Q: The target is a DUF3718 domain-containing protein from Vibrio: MGKIIISLLFLTNLSHANEMVNEYKKLSSDFIVEYIKGSDNAKEIALKQLDVDPSDSAALLRLSISLDDKQCKNIKNYYLELGSENEIQDISRAIIQRRCHFK

The starting minibinder is: MRRRRRRRKRVFSESEFELLVKAFRELEEELERRFPGHGSKFNQANSIVEFYFLAFIERLKDQPELPEEELERRLERFIRRNIERAIRLVRR

Here is the predicted structure of the unmutated complex.
Amino acid sequence: MGKIIISLLFLTNLSHANEMVNEYKKLSSDFIVEYIKGSDNAKEIALKQLDVDPSDSAALLRLSISLDDKQCKNIKNYYLELGSENEIQDISRAIIQRRCHFK
Amino acid sequence: MRRRRRRRKRVFSESEFELLVKAFRELEEELERRFPGHGSKFNQANSIVEFYFLAFIERLKDQPELPEEELERRLERFIRRNIERAIRLVRR
Repeated sequence: MGKIIISLLFLTNLSHANEMVNEYKKLSSDFIVEYIKGSDNAKEIALKQLDVDPSDSAALLRLSISLDDKQCKNIKNYYLELGSENEIQDISRAIIQRRCHFK
Repeated sequence: MRRRRRRRKRVFSESEFELLVKAFRELEEELERRFPGHGSKFNQANSIVEFYFLAFIERLKDQPELPEEELERRLERFIRRNIERAIRLVRR
């Protein structure tokens, strides 16, 4: 009896995790497509991903390369709170710093 | 009027666009095969590979369009090198 209930809970968690993976793949694909087009929508996708997970290093990189000058004020506080957890975060921080002329 | 440096905006041709999207798809599929699920290893490998892919895209924007076969060869080499790089860095 308990094994069936545990199995159902396990299957439900796997299904939810698979949905999250599929959603992330779609956003990542959409970003690349929009970025290659030169579309202003690319940075909006990166911002959406960061709203979901502010520690997502790939989304931070996506923002750093697609950011325009008009958004620098909006991300200043986020930039000041960036850590140094990995190489991608360090690179992304440096790109933002240069584009926005942050200290 | 004077143009700023940031207005280097070569638009990719339809052929370039198709090859780049295809290459990104191949990268993502290979990463999923090597690092199933979207756990920590996949996220780390994906970040590494995507960084170098975006840098590759930026370099292409700064130069005239390559012949299609040349771009295909560069993309095949890029995929192979960067999947191997990600595997080395994550498997340690």

Where do they meet?

A: On a largely helical face of the target. The binder's first helix lies along target I32, V33 and I36, while its second covers target Y35, L61, I65, I88 and I91. Salt bridges link binder E32 to target K25 and binder E50 to target R62. All structures and outcomes here are computed, with no lab measurement.

Q: Taking each change to the binder against the incumbent, the best design so far, is I57H favourable or unfavourable for binding?

A: Predicted unfavourable. I57, in the second helix, rests against target Y35 and I36. With histidine, the binder cannot be placed confidently. A polar ring probably suits this greasy patch poorly.

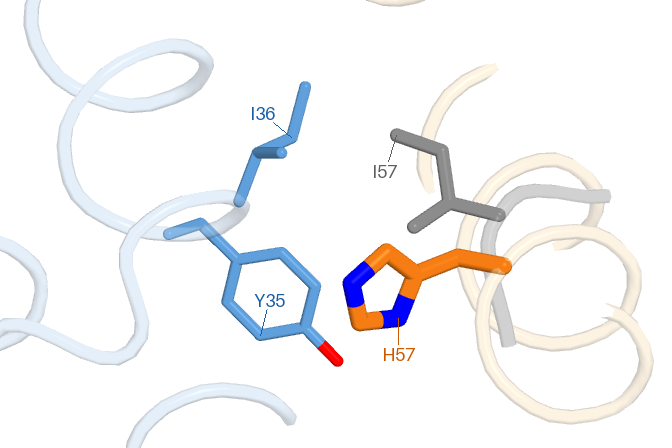
I57H beside target Y35 and I36, with the old side chain gray, the new one orange and target residues blue. Throughout, dashed lines are the polar contacts of just the one model drawn; some don't hold up in repeat predictions, and the text doesn't count them.

Q: Is R5G expected to enhance or reduce affinity?

A: Expected to do neither. Neither arginine nor glycine at this loop position keeps contact with the target. The starting design stays.

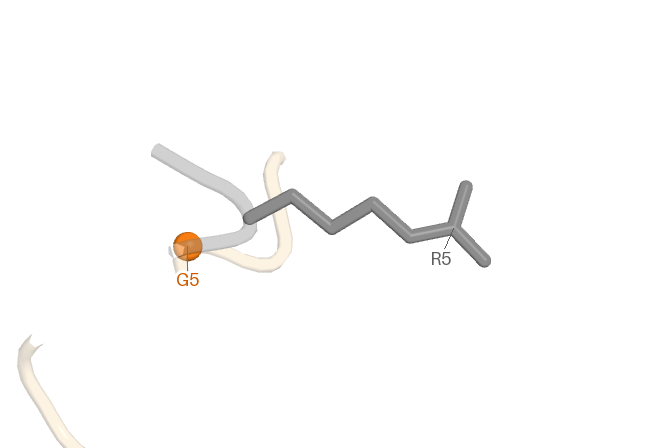
R5G, with no target residue close enough to draw.

Q: Any binding benefit from K61R/L89R?

A: Yes, a large predicted benefit, and this becomes the incumbent. In the second helix, K61 only grazes target Y35, whereas arginine hydrogen-bonds to the backbone of target Y35 and I36. In the third, L89 has no lasting partner, whereas arginine forms a salt bridge with target E87. Both plausibly help, but their shares cannot be separated.

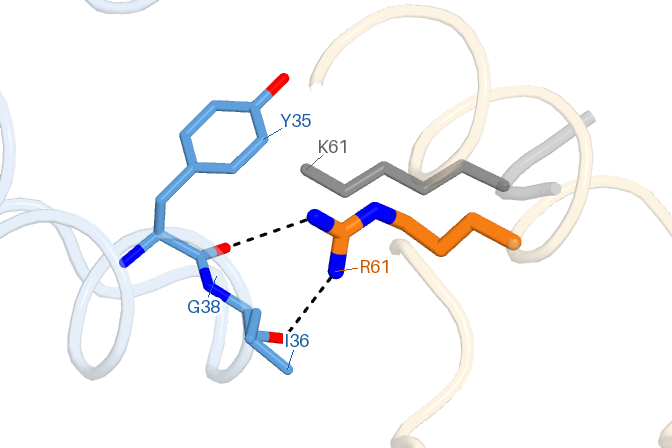
K61R with target Y35, I36 and G38.

Q: Is L20R favourable or unfavourable?

A: Strongly unfavourable in the prediction. L20, in the first helix, leans on target I36, and arginine leaves no reliable binding arrangement. Burying a charge against that hydrocarbon side chain is the likely cost.

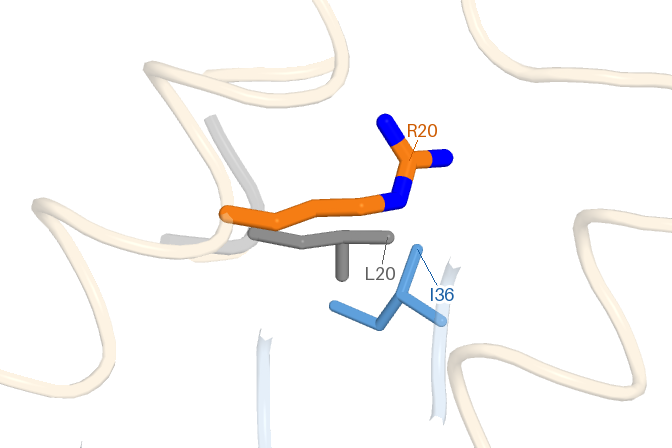
L20R with target I36.

Q: Should F53Y raise or lower affinity?

A: Expected to do neither, so the incumbent stays. The second helix loses the contact between F53 and target I32. Polar links appear elsewhere, including binder E28 to target R62, and may compensate.

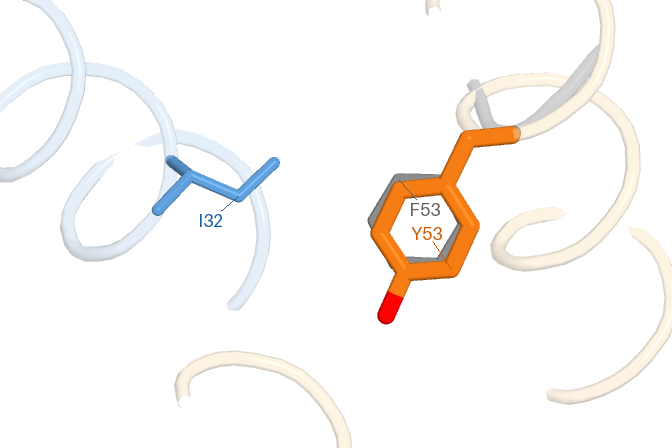
F53Y with target I32.

Q: Does binding gain from F51Y?

A: No predicted benefit or harm, and it is not kept. F51, in the second helix, nestles among target L61, I88 and I91. Tyrosine holds on to L61 and I91, so the added hydroxyl seems tolerable.

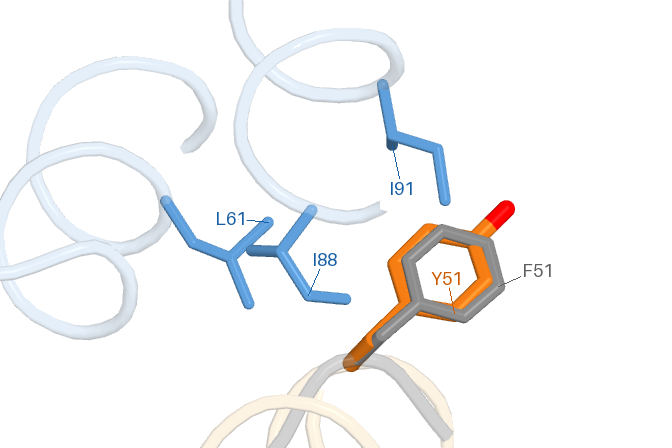
F51Y with target L61, I88 and I91.

Q: Is F51G favourable or unfavourable?

A: Predicted to be strongly unfavourable. Glycine scarcely reaches target L61 and abandons I88 and I91, while binder I48 and E50 also lose contacts. Given the tyrosine result, ring bulk in this hydrophobic hollow appears to matter. Glycine may also weaken the helix.

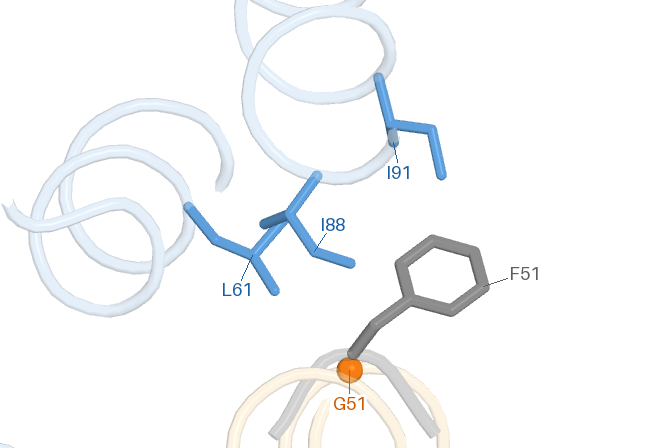
F51G with target L61, I88 and I91.

Q: Is L54T expected to enhance or reduce affinity?

A: Expected to enhance it, and it is carried forward. L54, in the second helix, touches target Y35, L61 and I65; threonine gives up L61. The binder shifts, bringing its F51 against target I65 and its R25 into a hydrogen bond with target S29, though its E32 loses target K25. The smaller side chain may permit better seating.

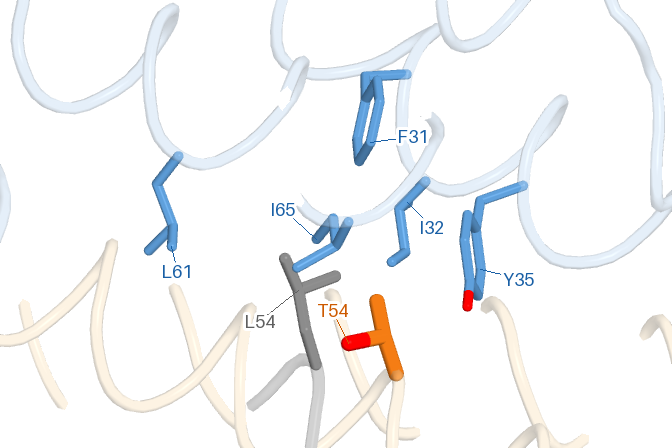
L54T with target F31, I32, Y35, L61 and I65.

Q: Any benefit from Q44H?

A: Yes, a predicted benefit, giving a new incumbent. Q44, in the second helix, merely brushes target I88. Histidine lies against it and hydrogen-bonds to target E87. A ring with a hydrogen-bond donor seems to suit these greasy and acidic neighbours, despite some contacts lost at binder E50 and F51.

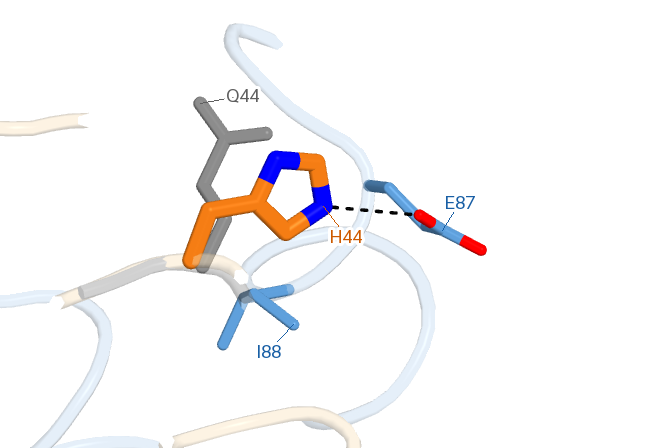
Q44H with target E87 and I88.

Q: Is I48E favourable or unfavourable?

A: Predicted unfavourable. I48, one helical turn along, lightly touches target E87 and I88. Glutamate puts a negative charge near E87, and binder R89 sits less snugly against that residue. Repulsion is the likely cause.

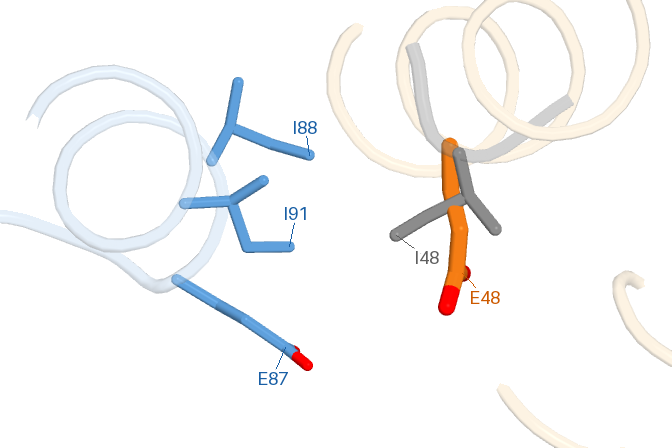
I48E with target E87, I88 and I91.

Q: Should R7K/H44R/S47W/T54W raise or lower affinity?

A: Expected to lower it sharply. Loop position 7 stays clear of the target, and R44 keeps target I88 but loses the hydrogen bond to E87. In the second helix, S47 touches only target I88, while tryptophan spreads to S57, A58, L61 and I91. W54 adds target F31, I32 and L61, and the binder shifts. The large rings may disturb its seating, but no single change can be blamed.

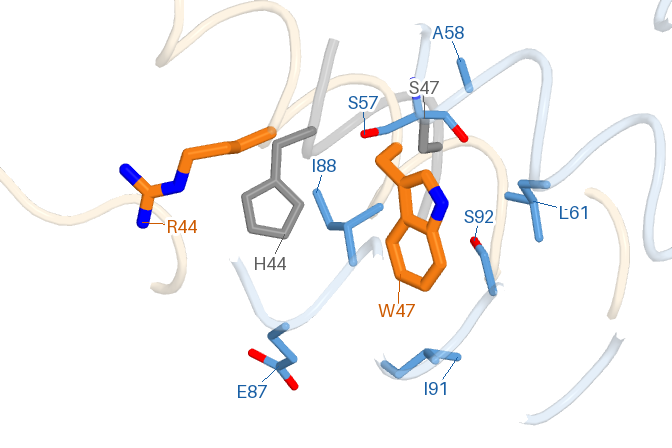
S47W and H44R with target S57, A58, L61, E87, I88, I91 and S92.

Q: Any benefit from S47F/R89N?

A: None; it is a predicted liability. F47 reaches beyond target I88 to A58, L61, I91 and S92, while binder F51 loses L61. N89 forfeits the salt bridge with target E87. Crowding, the missing charge or both could be responsible.

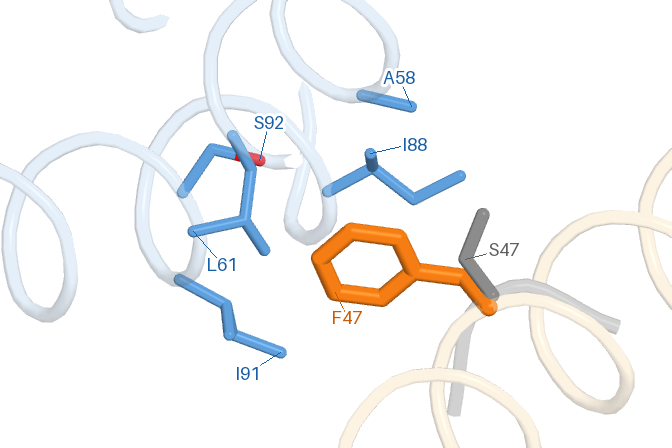
S47F with target A58, L61, I88, I91 and S92.

Q: Is M1L/R6P/N43I/F51Y favourable or unfavourable?

A: Predicted favourable, and all four are carried forward. Loop positions 1 and 6 make no lasting target contact before or after. N43, in the second helix, has none either, but isoleucine meets target M20 and Y24. Y51 adds target I65 to L61, I91 and I95, and binder E32 regains its bridge to target K25. F51Y alone looked neutral in an earlier background, so the hydrophobic contact at 43 is a plausible, unproven contributor.

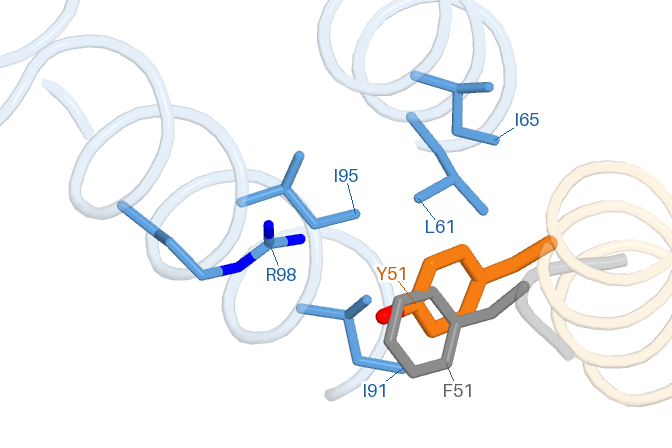
F51Y with target L61, I65, I91, I95 and R98.

Q: Is S40L/S47V expected to enhance or reduce affinity?

A: Expected to reduce it. In the second helix, L40 turns a glancing touch on target M20 into fuller contact. V47 gains target A58 and L61 and keeps a backbone hydrogen bond to target Y24, but loses the one from serine's hydroxyl. That loss may matter, though neither change is isolated.

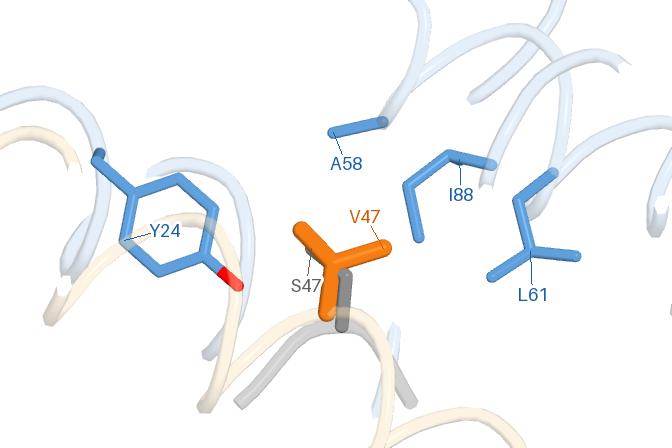
S47V with target Y24, A58, L61 and I88.

Q: Does binding gain from H44R alone?

A: No predicted gain or harm, so histidine stays. Arginine keeps target I88, adds N86 and replaces the hydrogen bond to E87 with a salt bridge. Binder R89 loses its own bridge to E87, suggesting one partner simply replaces another.

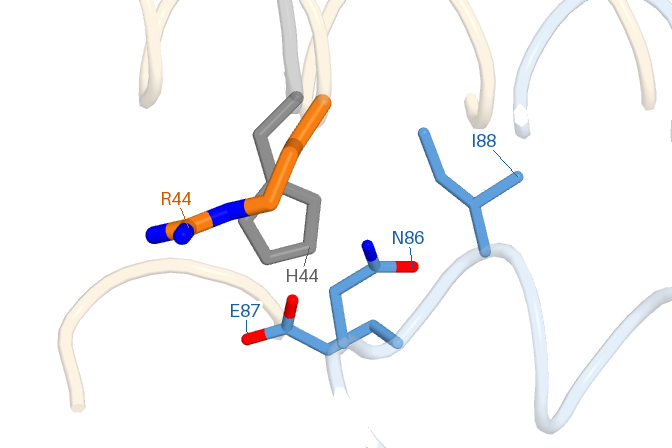
H44R with target N86, E87 and I88.

Q: Is E50Y favourable or unfavourable?

A: Strongly unfavourable in the prediction. E50, in the second helix, hydrogen-bonds to target S28 and pairs with target R62. Tyrosine bonds to the S28 backbone and reaches target F31 and I32, but cannot form the salt bridge. Binder F42 also loses target V21 and Y24. The extra nonpolar contact apparently cannot replace the charge pair.

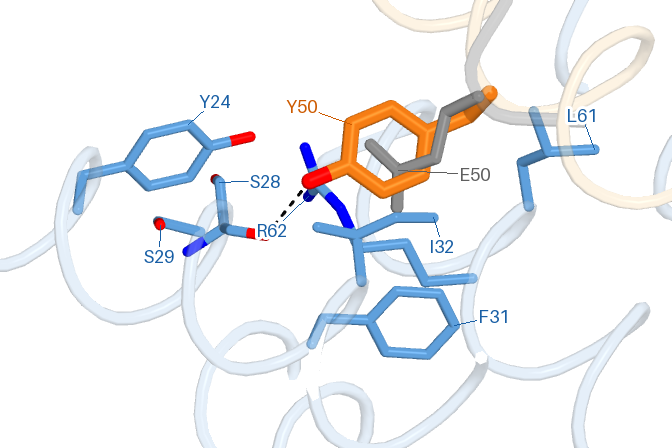
E50Y with target Y24, S28, S29, F31, I32, L61 and R62.

Q: Should R2S/E28M raise or lower affinity?

A: Expected to do neither, and the incumbent stays. Loop position 2 has no lasting target contact either way. In the first helix, methionine lies along target K25 just as E28 does, so the charge seems dispensable there.

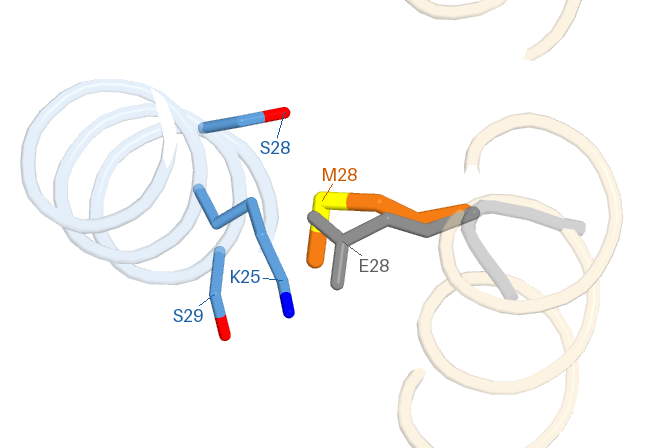
E28M with target K25, S28 and S29.

Q: Which design comes out best?

A: The one carrying M1L/R6P/N43I/Q44H/F51Y/L54T/K61R/L89R, with a confidently modelled interface and predicted binding far better than the start: LRRRRPRRKRVFSESEFELLVKAFRELEEELERRFPGHGSKFIHANSIVEYYFTAFIERLRDQPELPEEELERRLERFIRRNIERAIRRVRR

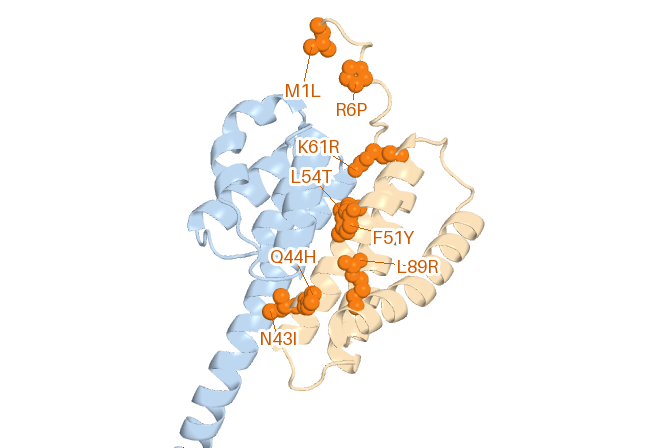
The final complex, with the target pale blue, the binder pale orange and side chains that differ from the start as orange spheres.

Q: What does this target want from a binder?

A: The predictions favour a hydrophobic centre with well-matched polar partners around it. Binder L20 and I57 cover target I36 and Y35, supported by F12 and F17 on I36. Binder position 51 needs bulk, with phenylalanine or tyrosine filling the hollow by target L61 and I91, while threonine beats leucine at 54.

Among polar contacts, they favour an acid at binder 50 for target R62, and histidine or arginine at 44 for target E87. Binder R61 on the target backbone, R89 on target E87, and I43 on target M20 and Y24 belong to improved variants, though none is tested alone.

They disfavour histidine at binder 57, arginine at 20, glycine at 51, tyrosine at 50 and an acid at 48. Serine is the safer choice at 47: every variant with a larger, greasier residue there fares worse despite added contacts, although each carries other changes too.